Designing a nanobody against Desulfonema ishimotonii TonB

The target was the energy transducer TonB from Desulfonema ishimotonii: MVEAPPSPLESIPSEFGVGDVDQVPEIVKKVEPMYPYRARRRNIHGEVVVRFLVSAAGHVERPSIVEARPGGVFEKSVLQAVRRWRFKPGYFKGKPVPTWVVLPIRFNLNG

The starting nanobody, numbered sequentially along its chain, was: QVQLVESGGGLVQAGGSLRLSCAASGRTVRYYDIAWFRQAPGKEREFVAAVLVNGNTKYADSVKGRFTISRDNAKNTVFLQMNSLKPEDTAVYYCAAVDPFVPSNLEESVDYWGQGTQVTVSS

Here is the predicted structure of the unmutated complex.
Amino acid sequence: MVEAPPSPLESIPSEFGVGDVDQVPEIVKKVEPMYPYRARRRNIHGEVVVRFLVSAAGHVERPSIVEARPGGVFEKSVLQAVRRWRFKPGYFKGKPVPTWVVLPIRFNLNG
Amino acid sequence: QVQLVESGGGLVQAGGSLRLSCAASGRTVRYYDIAWFRQAPGKEREFVAAVLVNGNTKYADSVKGRFTISRDNAKNTVFLQMNSLKPEDTAVYYCAAVDPFVPSNLEESVDYWGQGTQVTVSS
């Protein structure tokens, strides 16, 4: 059996995914996205999956849309809302770390 | 419209095993904590087990060592393996999708509930 050489430059990532942390970020301040006026009038429902970095200080950075159904309707409202969210950060080995979050946000007039 | 669909329930003798499945239609389970709850006749619904988005698992004390929860994101499915079943495990079992970033495993923070599957354990 040939032993693989050790990896001498294993770096600690500067940013983590939720699967890499011991404790995921936790929302402490949530701003509801505004239901777009035209979508409300036309009874259009939908879902947006957004990703963003929760910094070690618990702030939302670099939000972007992963997917939206329907497209072109809810994305701006989501981006505007999540920038105002605040989190407890994610933790790795007891230390707060920047953590990427991906989450769906629903738009549903029936509840 | 999103639905969580439970399957795998049934009648089993004490000491036996069942494997419950929870599959989502219309959305992916990988973005949620997925939990199982159960409710016996005349009792409050109680937490059984959960698998979190980071892969960690949680169990009620009454099922630790006997039940195992697992997630298969490729199949968009969560499983509950129930071993060494007791008559006290008889209940309707509900799958639930929970926002992983809200501080709660409480029933009231569930985003979506399944319809439930009956598990009956005879002595």
């Amino acid at each position: 059996m040939v032993e693989a050489p050790p990896s001498p430059l294993e770096s600690i990532p500067s940013e983590f995914g939720v699967g890499d942390v011991d404790q995921v970020p936790e929302i402490v301040k949530k701003v509801e996205p505004m239901y777009p006026y035209r979508a409300r009038r036309r009874n259009i429902h939908g879902e947006v999956v957004v990703r963003f970095l929760v910094s070690a200080a618990g702030h939302v950075e670099r939000p972007s849309i992963v997917e939206a159904r329907p497209g072109g309707v809810f994305e701006k409202s989501v981006l505007q809302a999540v920038r105002r969210w605040r989190f407890k950060p994610g933790y790795f080995k007891g230390k707060p770390v920047p953590t990427w979050v991906v989450l769906p946000i629903r738009f549903n007039l029936n509840g | 419209q999103v639905q969580l669909v439970e399957s795998g329930g049934g009648l089993v003798q004490a000491g036996g095993s069942l494997r419950l499945s929870c599959a989502a239609s219309g959305r992916t389970v990988r973005y949620y904590d997925i939990a199982w709850f159960r409710q016996a006749p005349g009792k409050e619904r109680e937490f059984v087990a959960a698998v979190l988005v980071n892969g960690n698992t949680k169990y009620a004390d009454s099922v630790k060592g006997r039940f195992t929860i697992s997630r298969d994101n490729a199949k968009n499915t969560v499983f509950l393996q129930m071993n060494s079943l007791k008559p006290e495990d008889t209940a309707v079992y509900y799958c639930a999708a929970v926002d992983p970033f809200v501080p709660s495993n409480l029933e009231e923070s569930v985003d979506y509930w399944g319809q439930g599957t009956q598990v009956t354990v005879s002595s």

All structures and binding outcomes were computed predictions, and none was measured.

1. The first round introduced p.Tyr31Leu, p.Asn54Arg, p.Pro103Thr and p.Glu108Lys into the binder. Tyr31 had rested on target Val49, Val102 and Pro104, and Pro103 on target Glu26. Asn54 had touched target Val24 and hydrogen-bonded to the Asp22 backbone, while Glu108 had no steady partner. With these substitutions in place, the binder was predicted to fall far short of the starting design, which remained the running best. No reliable pose emerged, so the loss could not be traced to one change.

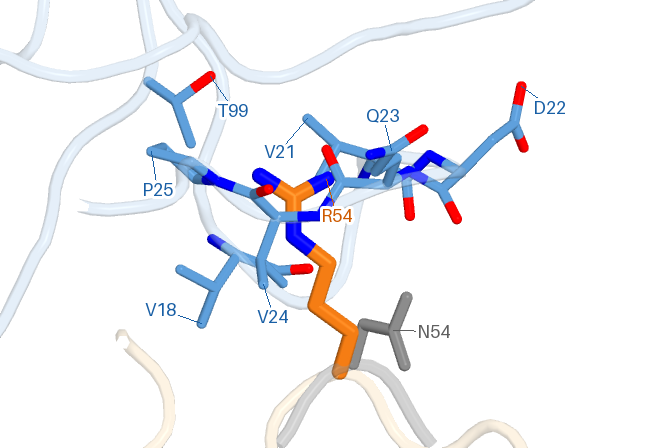
Binder p.Asn54Arg is overlaid on the earlier pose, with the old side chain gray, the new one orange, and target residues including Asp22 and Val24 blue. Here and below, any dashes link polar atoms that lie close in one sampled model; some don't hold up in repeat predictions, and the text doesn't count them.

2. Next came p.Arg27His and p.Phe101Trp. Binder Arg27 had formed a salt bridge with target Glu47. Phe101, in CDR3, had nestled among target Val18, Val24, Pro25, Ile27, Val101 and Leu103, sharing a backbone hydrogen bond with Ile27. When the pair entered the running best, predicted binding was greatly weakened. The binder could not be placed confidently, perhaps because tryptophan crowded this hydrophobic pocket.

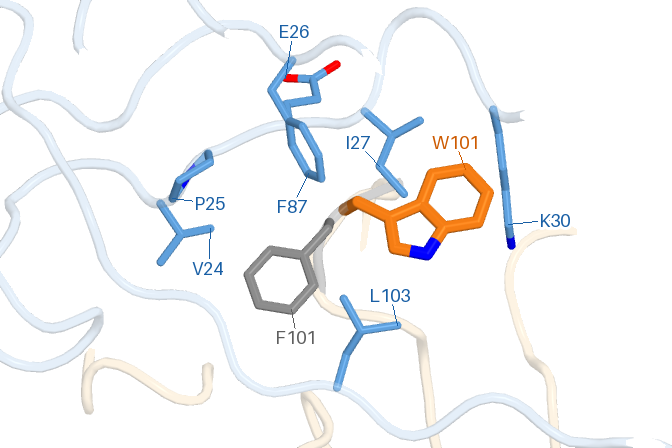
Binder p.Phe101Trp is overlaid on the earlier pose near target Val24, Ile27 and Leu103.

3. This round combined p.Asn54His, p.Pro103Lys and p.Tyr112Gln. Binder Asn54 had contacted target Asp22 and Val24, Pro103 had touched target Glu26, and Tyr112 had lain against target Arg106 and hydrogen-bonded to it. The set strongly disfavored predicted binding. No dependable complex was available to explain why.

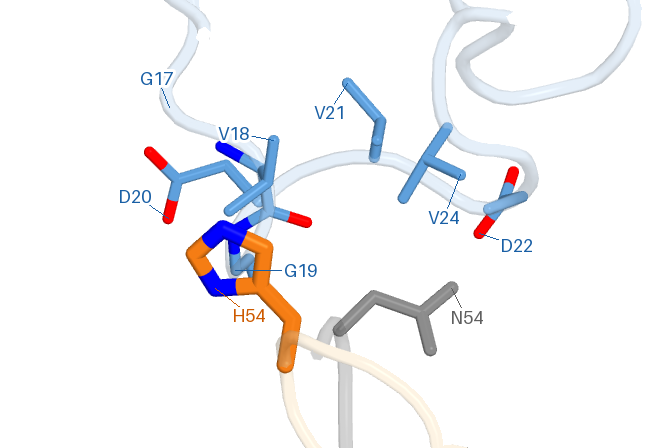
Binder p.Asn54His is overlaid on the earlier pose near target Val18, Asp22 and Val24.

4. The same binder positions, facing target Asp22, Val24, Glu26 and Arg106, received p.Asn54Met, p.Pro103Tyr and p.Tyr112Val. With these in place, the binder was predicted to underperform the running best by a wide margin. Its pose was uncertain, although losing the hydrogen-bonding groups at 54 and 112 may have contributed.

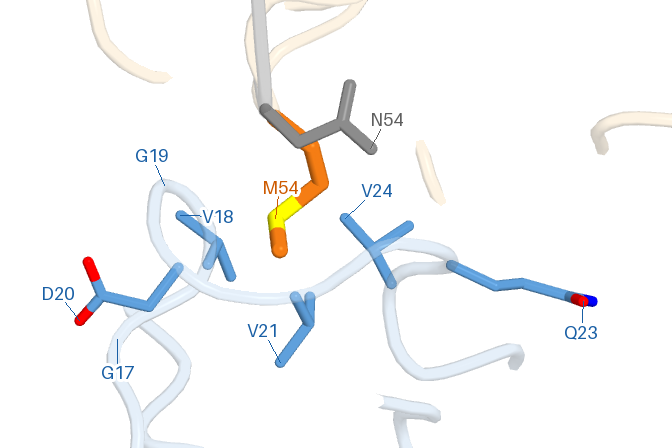
Binder p.Asn54Met is overlaid on the earlier pose near target Val18, Val21 and Val24.

5. The substitutions were p.Asp33Asn, p.Ile34Met, p.Val102Thr and p.Pro103Thr. Of these binder residues, only Pro103 had a steady partner, target Glu26. When they were introduced, modelled binding was weakened. Thr103 hydrogen-bonded to target Glu26, while binder Arg27 and Pro100 reached target Val49 and Leu103, respectively. However, Phe101 lost contact with target Val18 and Val24, along with its backbone bond to Ile27. Disturbing that anchor probably outweighed the gains.

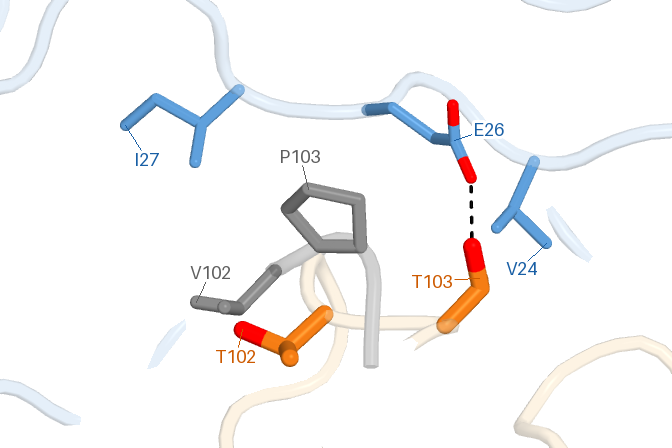
Binder p.Pro103Thr and p.Val102Thr appear beside target Val24, Glu26 and Ile27.

6. Here p.Phe101Trp accompanied p.Tyr112Phe. Binder Phe101 had occupied the hydrophobic pocket, and Tyr112 had hydrogen-bonded to target Arg106. The pair heavily disfavored computed binding and gave no trustworthy pose. Both Trp101 variants had now fared poorly, suggesting a size limit, although neither isolated that substitution.

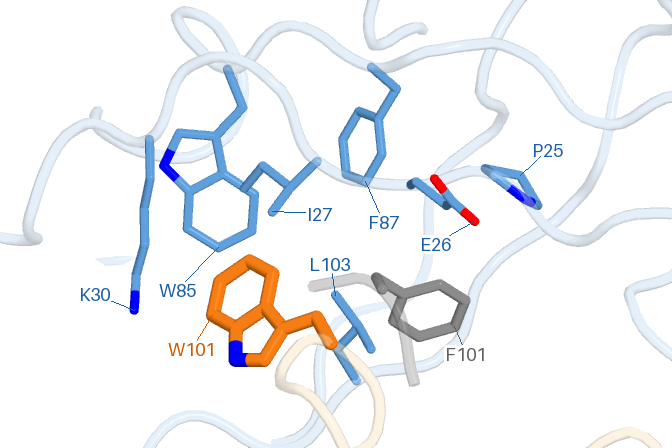
Binder p.Phe101Trp appears with target Ile27, Phe87 and Leu103.

7. The binder received p.Tyr32His, p.Asn54Thr and p.Pro100Arg. Tyr32 had leaned on target Pro104, Asn54 had met target Asp22 and Val24, and Pro100 had grazed target Val24 and Pro25. With this trio, the binder was expected to trail the running best badly. No clear pose resulted. Possibly a flexible, charged arginine was a poor replacement for a rigid proline beside the anchor.

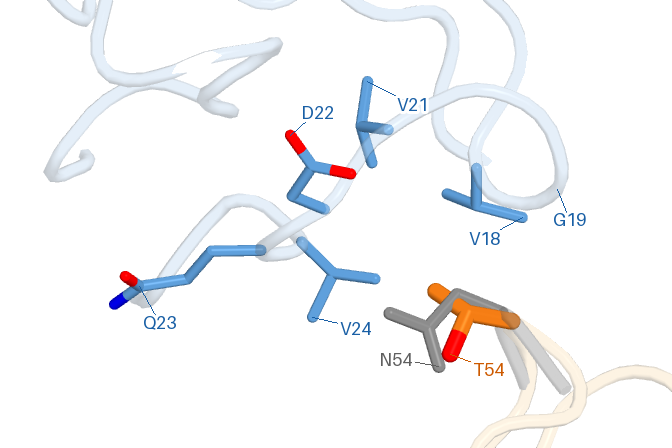
Binder p.Asn54Thr is overlaid on the earlier pose near target Asp22 and Val24.

8. This round paired p.Gly26Arg with p.Val53Gly. The backbone of binder Gly26 had hydrogen-bonded to target Arg69, and Val53 had touched target Val18. When both were introduced, predicted binding fell sharply. The new contacts were uncertain, but repulsion from target Arg69 and the loss of a hydrophobic side chain were plausible causes.

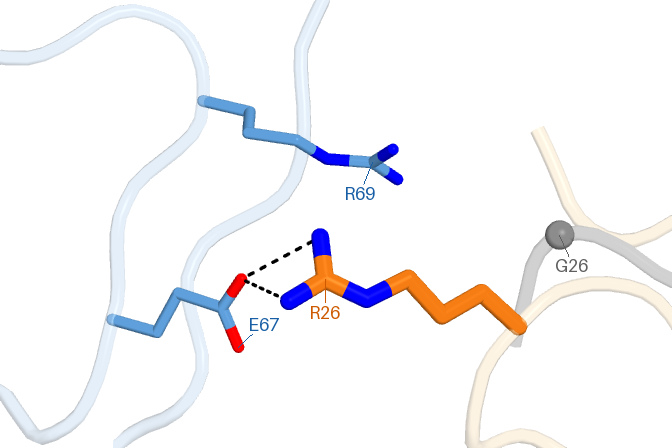
Binder p.Gly26Arg appears beside target Glu67 and Arg69.

9. In CDR3, p.Phe101Gly and p.Pro103Arg replaced the binder's pocket residue and its contact with target Glu26. These substitutions strongly disfavored modelled binding, leaving no convincing pose. Glycine has no side chain, so it presumably left the pocket empty.

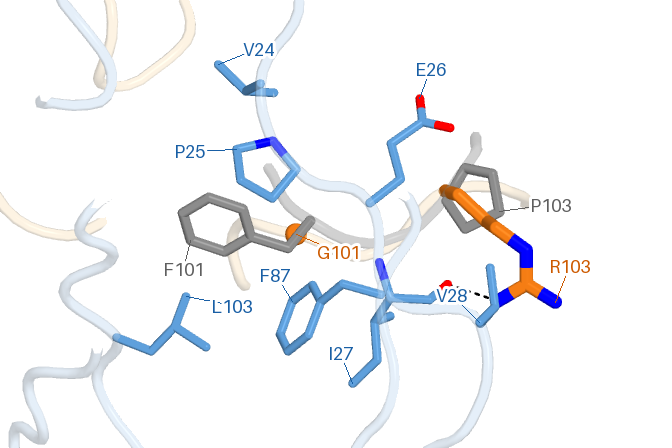
Binder p.Phe101Gly and p.Pro103Arg appear with target Glu26, Ile27 and Leu103.

10. The next set was p.Gly26Trp, p.Phe101Tyr and p.Tyr112Ile, at binder positions that had engaged target Arg69, the pocket and target Arg106, respectively. With these in place, the binder was predicted to outbind the running best, and replaced it. Tyr101 kept the backbone bond and the pocket contacts except target Pro25, Ile112 lay against target Arg106, and Trp26 brushed target Glu47. Binder Arg27 lost its salt bridge, but Thr28 hydrogen-bonded to target Glu47 and touched Val49, and binder Asp111 formed a salt bridge with target Arg106. These contacts from unchanged neighbors may have explained the gain.

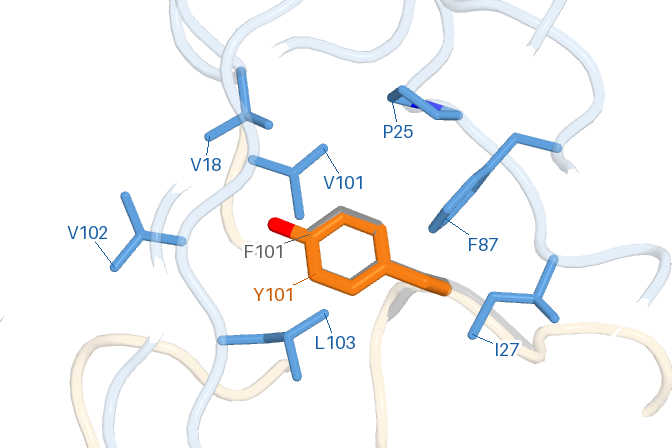
Binder p.Phe101Tyr appears among target Val18, Ile27, Val101 and Leu103.

11. The new running best received p.Thr28Tyr, p.Tyr32Asp, p.Asn54Met and p.Ile112Asp. Thr28 had engaged target Glu47 and Val49, and the others had touched target Pro104, Val24 and Arg106, respectively. When these were introduced, computed binding was much weakened, with no secure pose. Aspartate at 32 may have been ill suited to the target's nonpolar Pro104 and acidic Glu47.

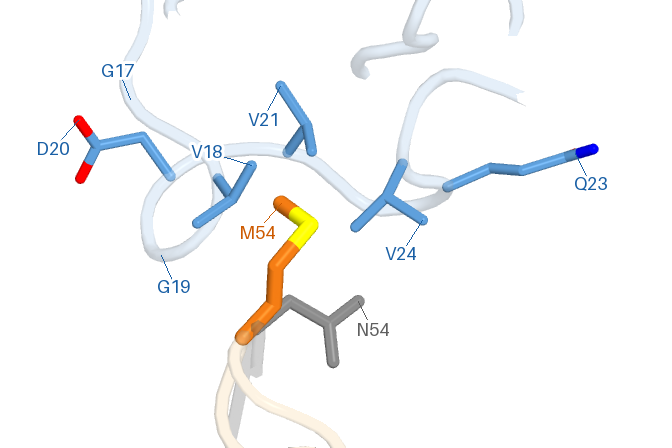
Binder p.Asn54Met is overlaid on the earlier pose beside target Val18, Gln23 and Val24.

12. This round applied p.Tyr31Leu, p.Tyr32Ile, p.Val53Phe and p.Asn54Trp. Together the binder's tyrosines had covered target Val49, Val102 and Pro104, while its two CDR2 residues had touched target Val18 and Val24. The combination greatly disfavored predicted binding. The pose was unresolved, but the result suggested that hydrophobicity could not make up for altered shape.

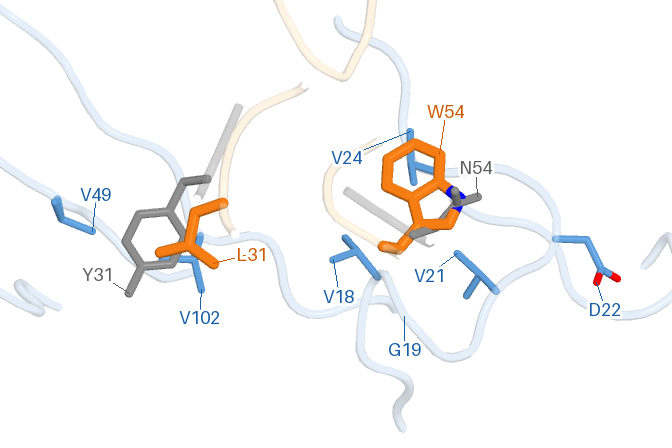
Binder p.Asn54Trp and p.Tyr31Leu are overlaid on the earlier pose near target Val18, Val24, Val49 and Val102.

13. The substitutions were p.Thr28Asp, p.Tyr32Asp, p.Tyr101Gly and p.Asp111Ser. The old binder residues had engaged, in order, target Glu47 and Val49, Pro104, the pocket, and Arg106. With these in place, the binder was predicted to do far worse than the running best. It had no reliable pose, plausibly because the anchor and a salt bridge were removed while negative charge was added near target Glu47.

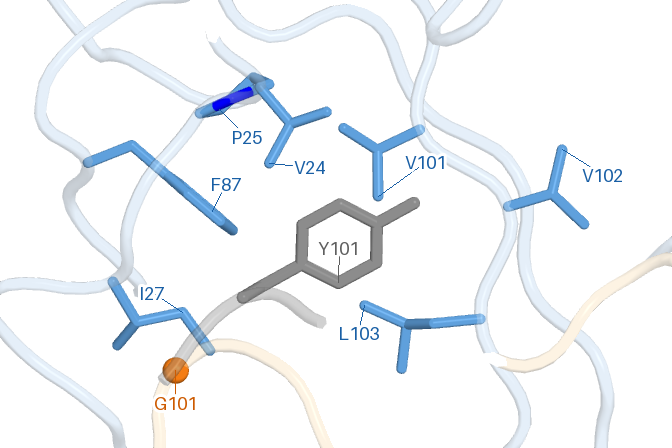
Binder p.Tyr101Gly is overlaid on the earlier pose near target Val24, Ile27 and Leu103.

14. Next came p.Arg27His and p.Asp99Asn. Binder Arg27 by now had no steady partner, and Asp99 had only skimmed target Lys30. When the pair was introduced, predicted binding improved, and both were carried forward. His27 lay against target Glu67 and hydrogen-bonded to it, while Asn99 just reached target Leu103. The new bond was a likely contributor, though not isolated. His27 had also appeared in round 2, so its effect may have been masked there by Trp101.

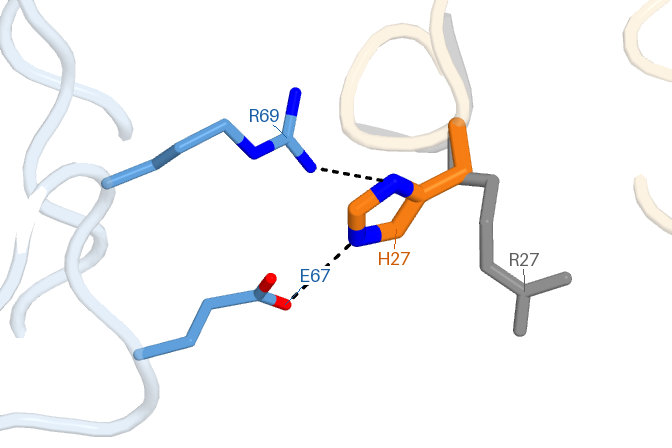
Binder p.Arg27His appears beside target Glu67 and Arg69.

15. Two starting residues returned through p.Trp26Gly and p.His27Arg. Binder Trp26 had grazed target Glu47, and His27 had bonded to target Glu67. These CDR1 substitutions disfavored modelled binding and were dropped. Gly26 regained its backbone bond to target Arg69, but Arg27 sat near that same positive residue, and Thr28 lost its bond to target Glu47 and its contact with Val49. Charge repulsion and a shifted loop were plausible reasons.

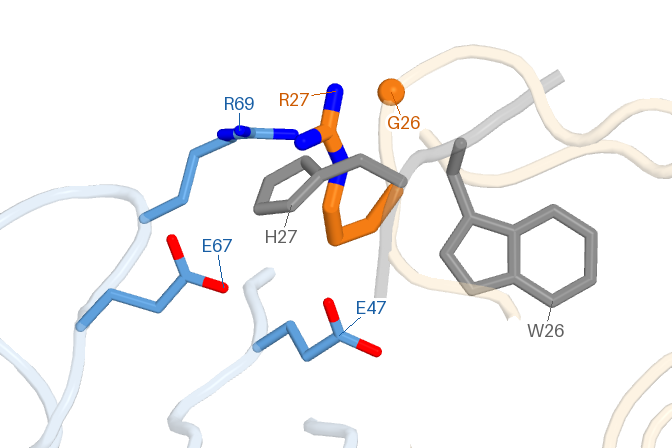
Binder p.His27Arg and p.Trp26Gly appear with target Glu47, Glu67 and Arg69.

16. This round combined p.His27Arg, p.Asn54Pro, p.Pro103Leu and p.Ile112Tyr, at binder positions that had touched target Glu67, Val24, Glu26 and Arg106, respectively. With these in place, the binder was predicted to outbind the running best, and all were kept. Arg27 formed a salt bridge with target Glu67, and Pro54 covered target Val24 and Val18, the latter vacated by binder Val53. Binder Leu103 and Tyr112 retained their positions' partners. Pro100 reached target Pro104, and Asp111 added packing and a backbone hydrogen bond with target Arg106. No single substitution could be credited, but the contrast with round 15 suggested that Arg27 depended on its surroundings, possibly including Trp26.

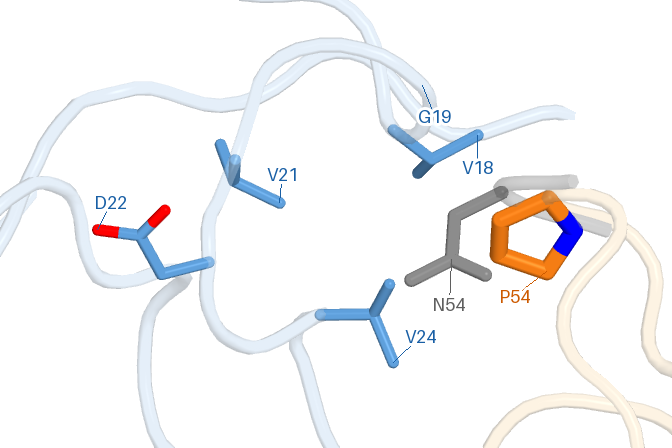
Binder p.Asn54Pro appears beside target Val18, Asp22 and Val24.

The overall best came from round 16 and was predicted to bind far better than the start, in a confidently modelled complex. It carried p.Gly26Trp, p.Asn54Pro, p.Asp99Asn, p.Phe101Tyr and p.Pro103Leu: QVQLVESGGGLVQAGGSLRLSCAASWRTVRYYDIAWFRQAPGKEREFVAAVLVPGNTKYADSVKGRFTISRDNAKNTVFLQMNSLKPEDTAVYYCAAVNPYVLSNLEESVDYWGQGTQVTVSS

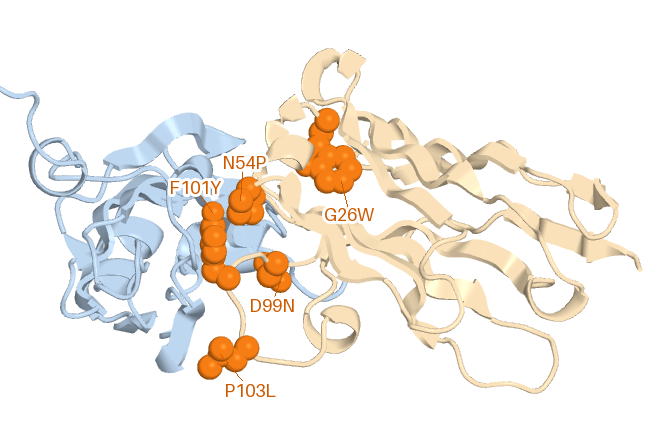
The final complex shows the target in pale blue and the binder in pale orange, with side chains that differ from the start as orange spheres.

The predictions favored phenylalanine or tyrosine at binder position 101, filling the target's hydrophobic pocket with a backbone bond to Ile27. They also favored retaining binder Tyr31 and Tyr32 over target Pro104 and its neighbors. The best design extended this nonpolar surface with compact prolines at 54 and 100, and set a leucine at 103 against target Glu26. Its polar contacts complemented the target's charges: binder Trp26, Thr28 and Tyr32 hydrogen-bonded to target Glu47, Arg27 paired with target Glu67, and Asp111 and Tyr112 held target Arg106.

The predictions disfavored variants with glycine or tryptophan at 101, replacements for the CDR1 tyrosines, or positive charge close to target Arg69. Because every round changed several residues, these preferences remained inferences from combinations.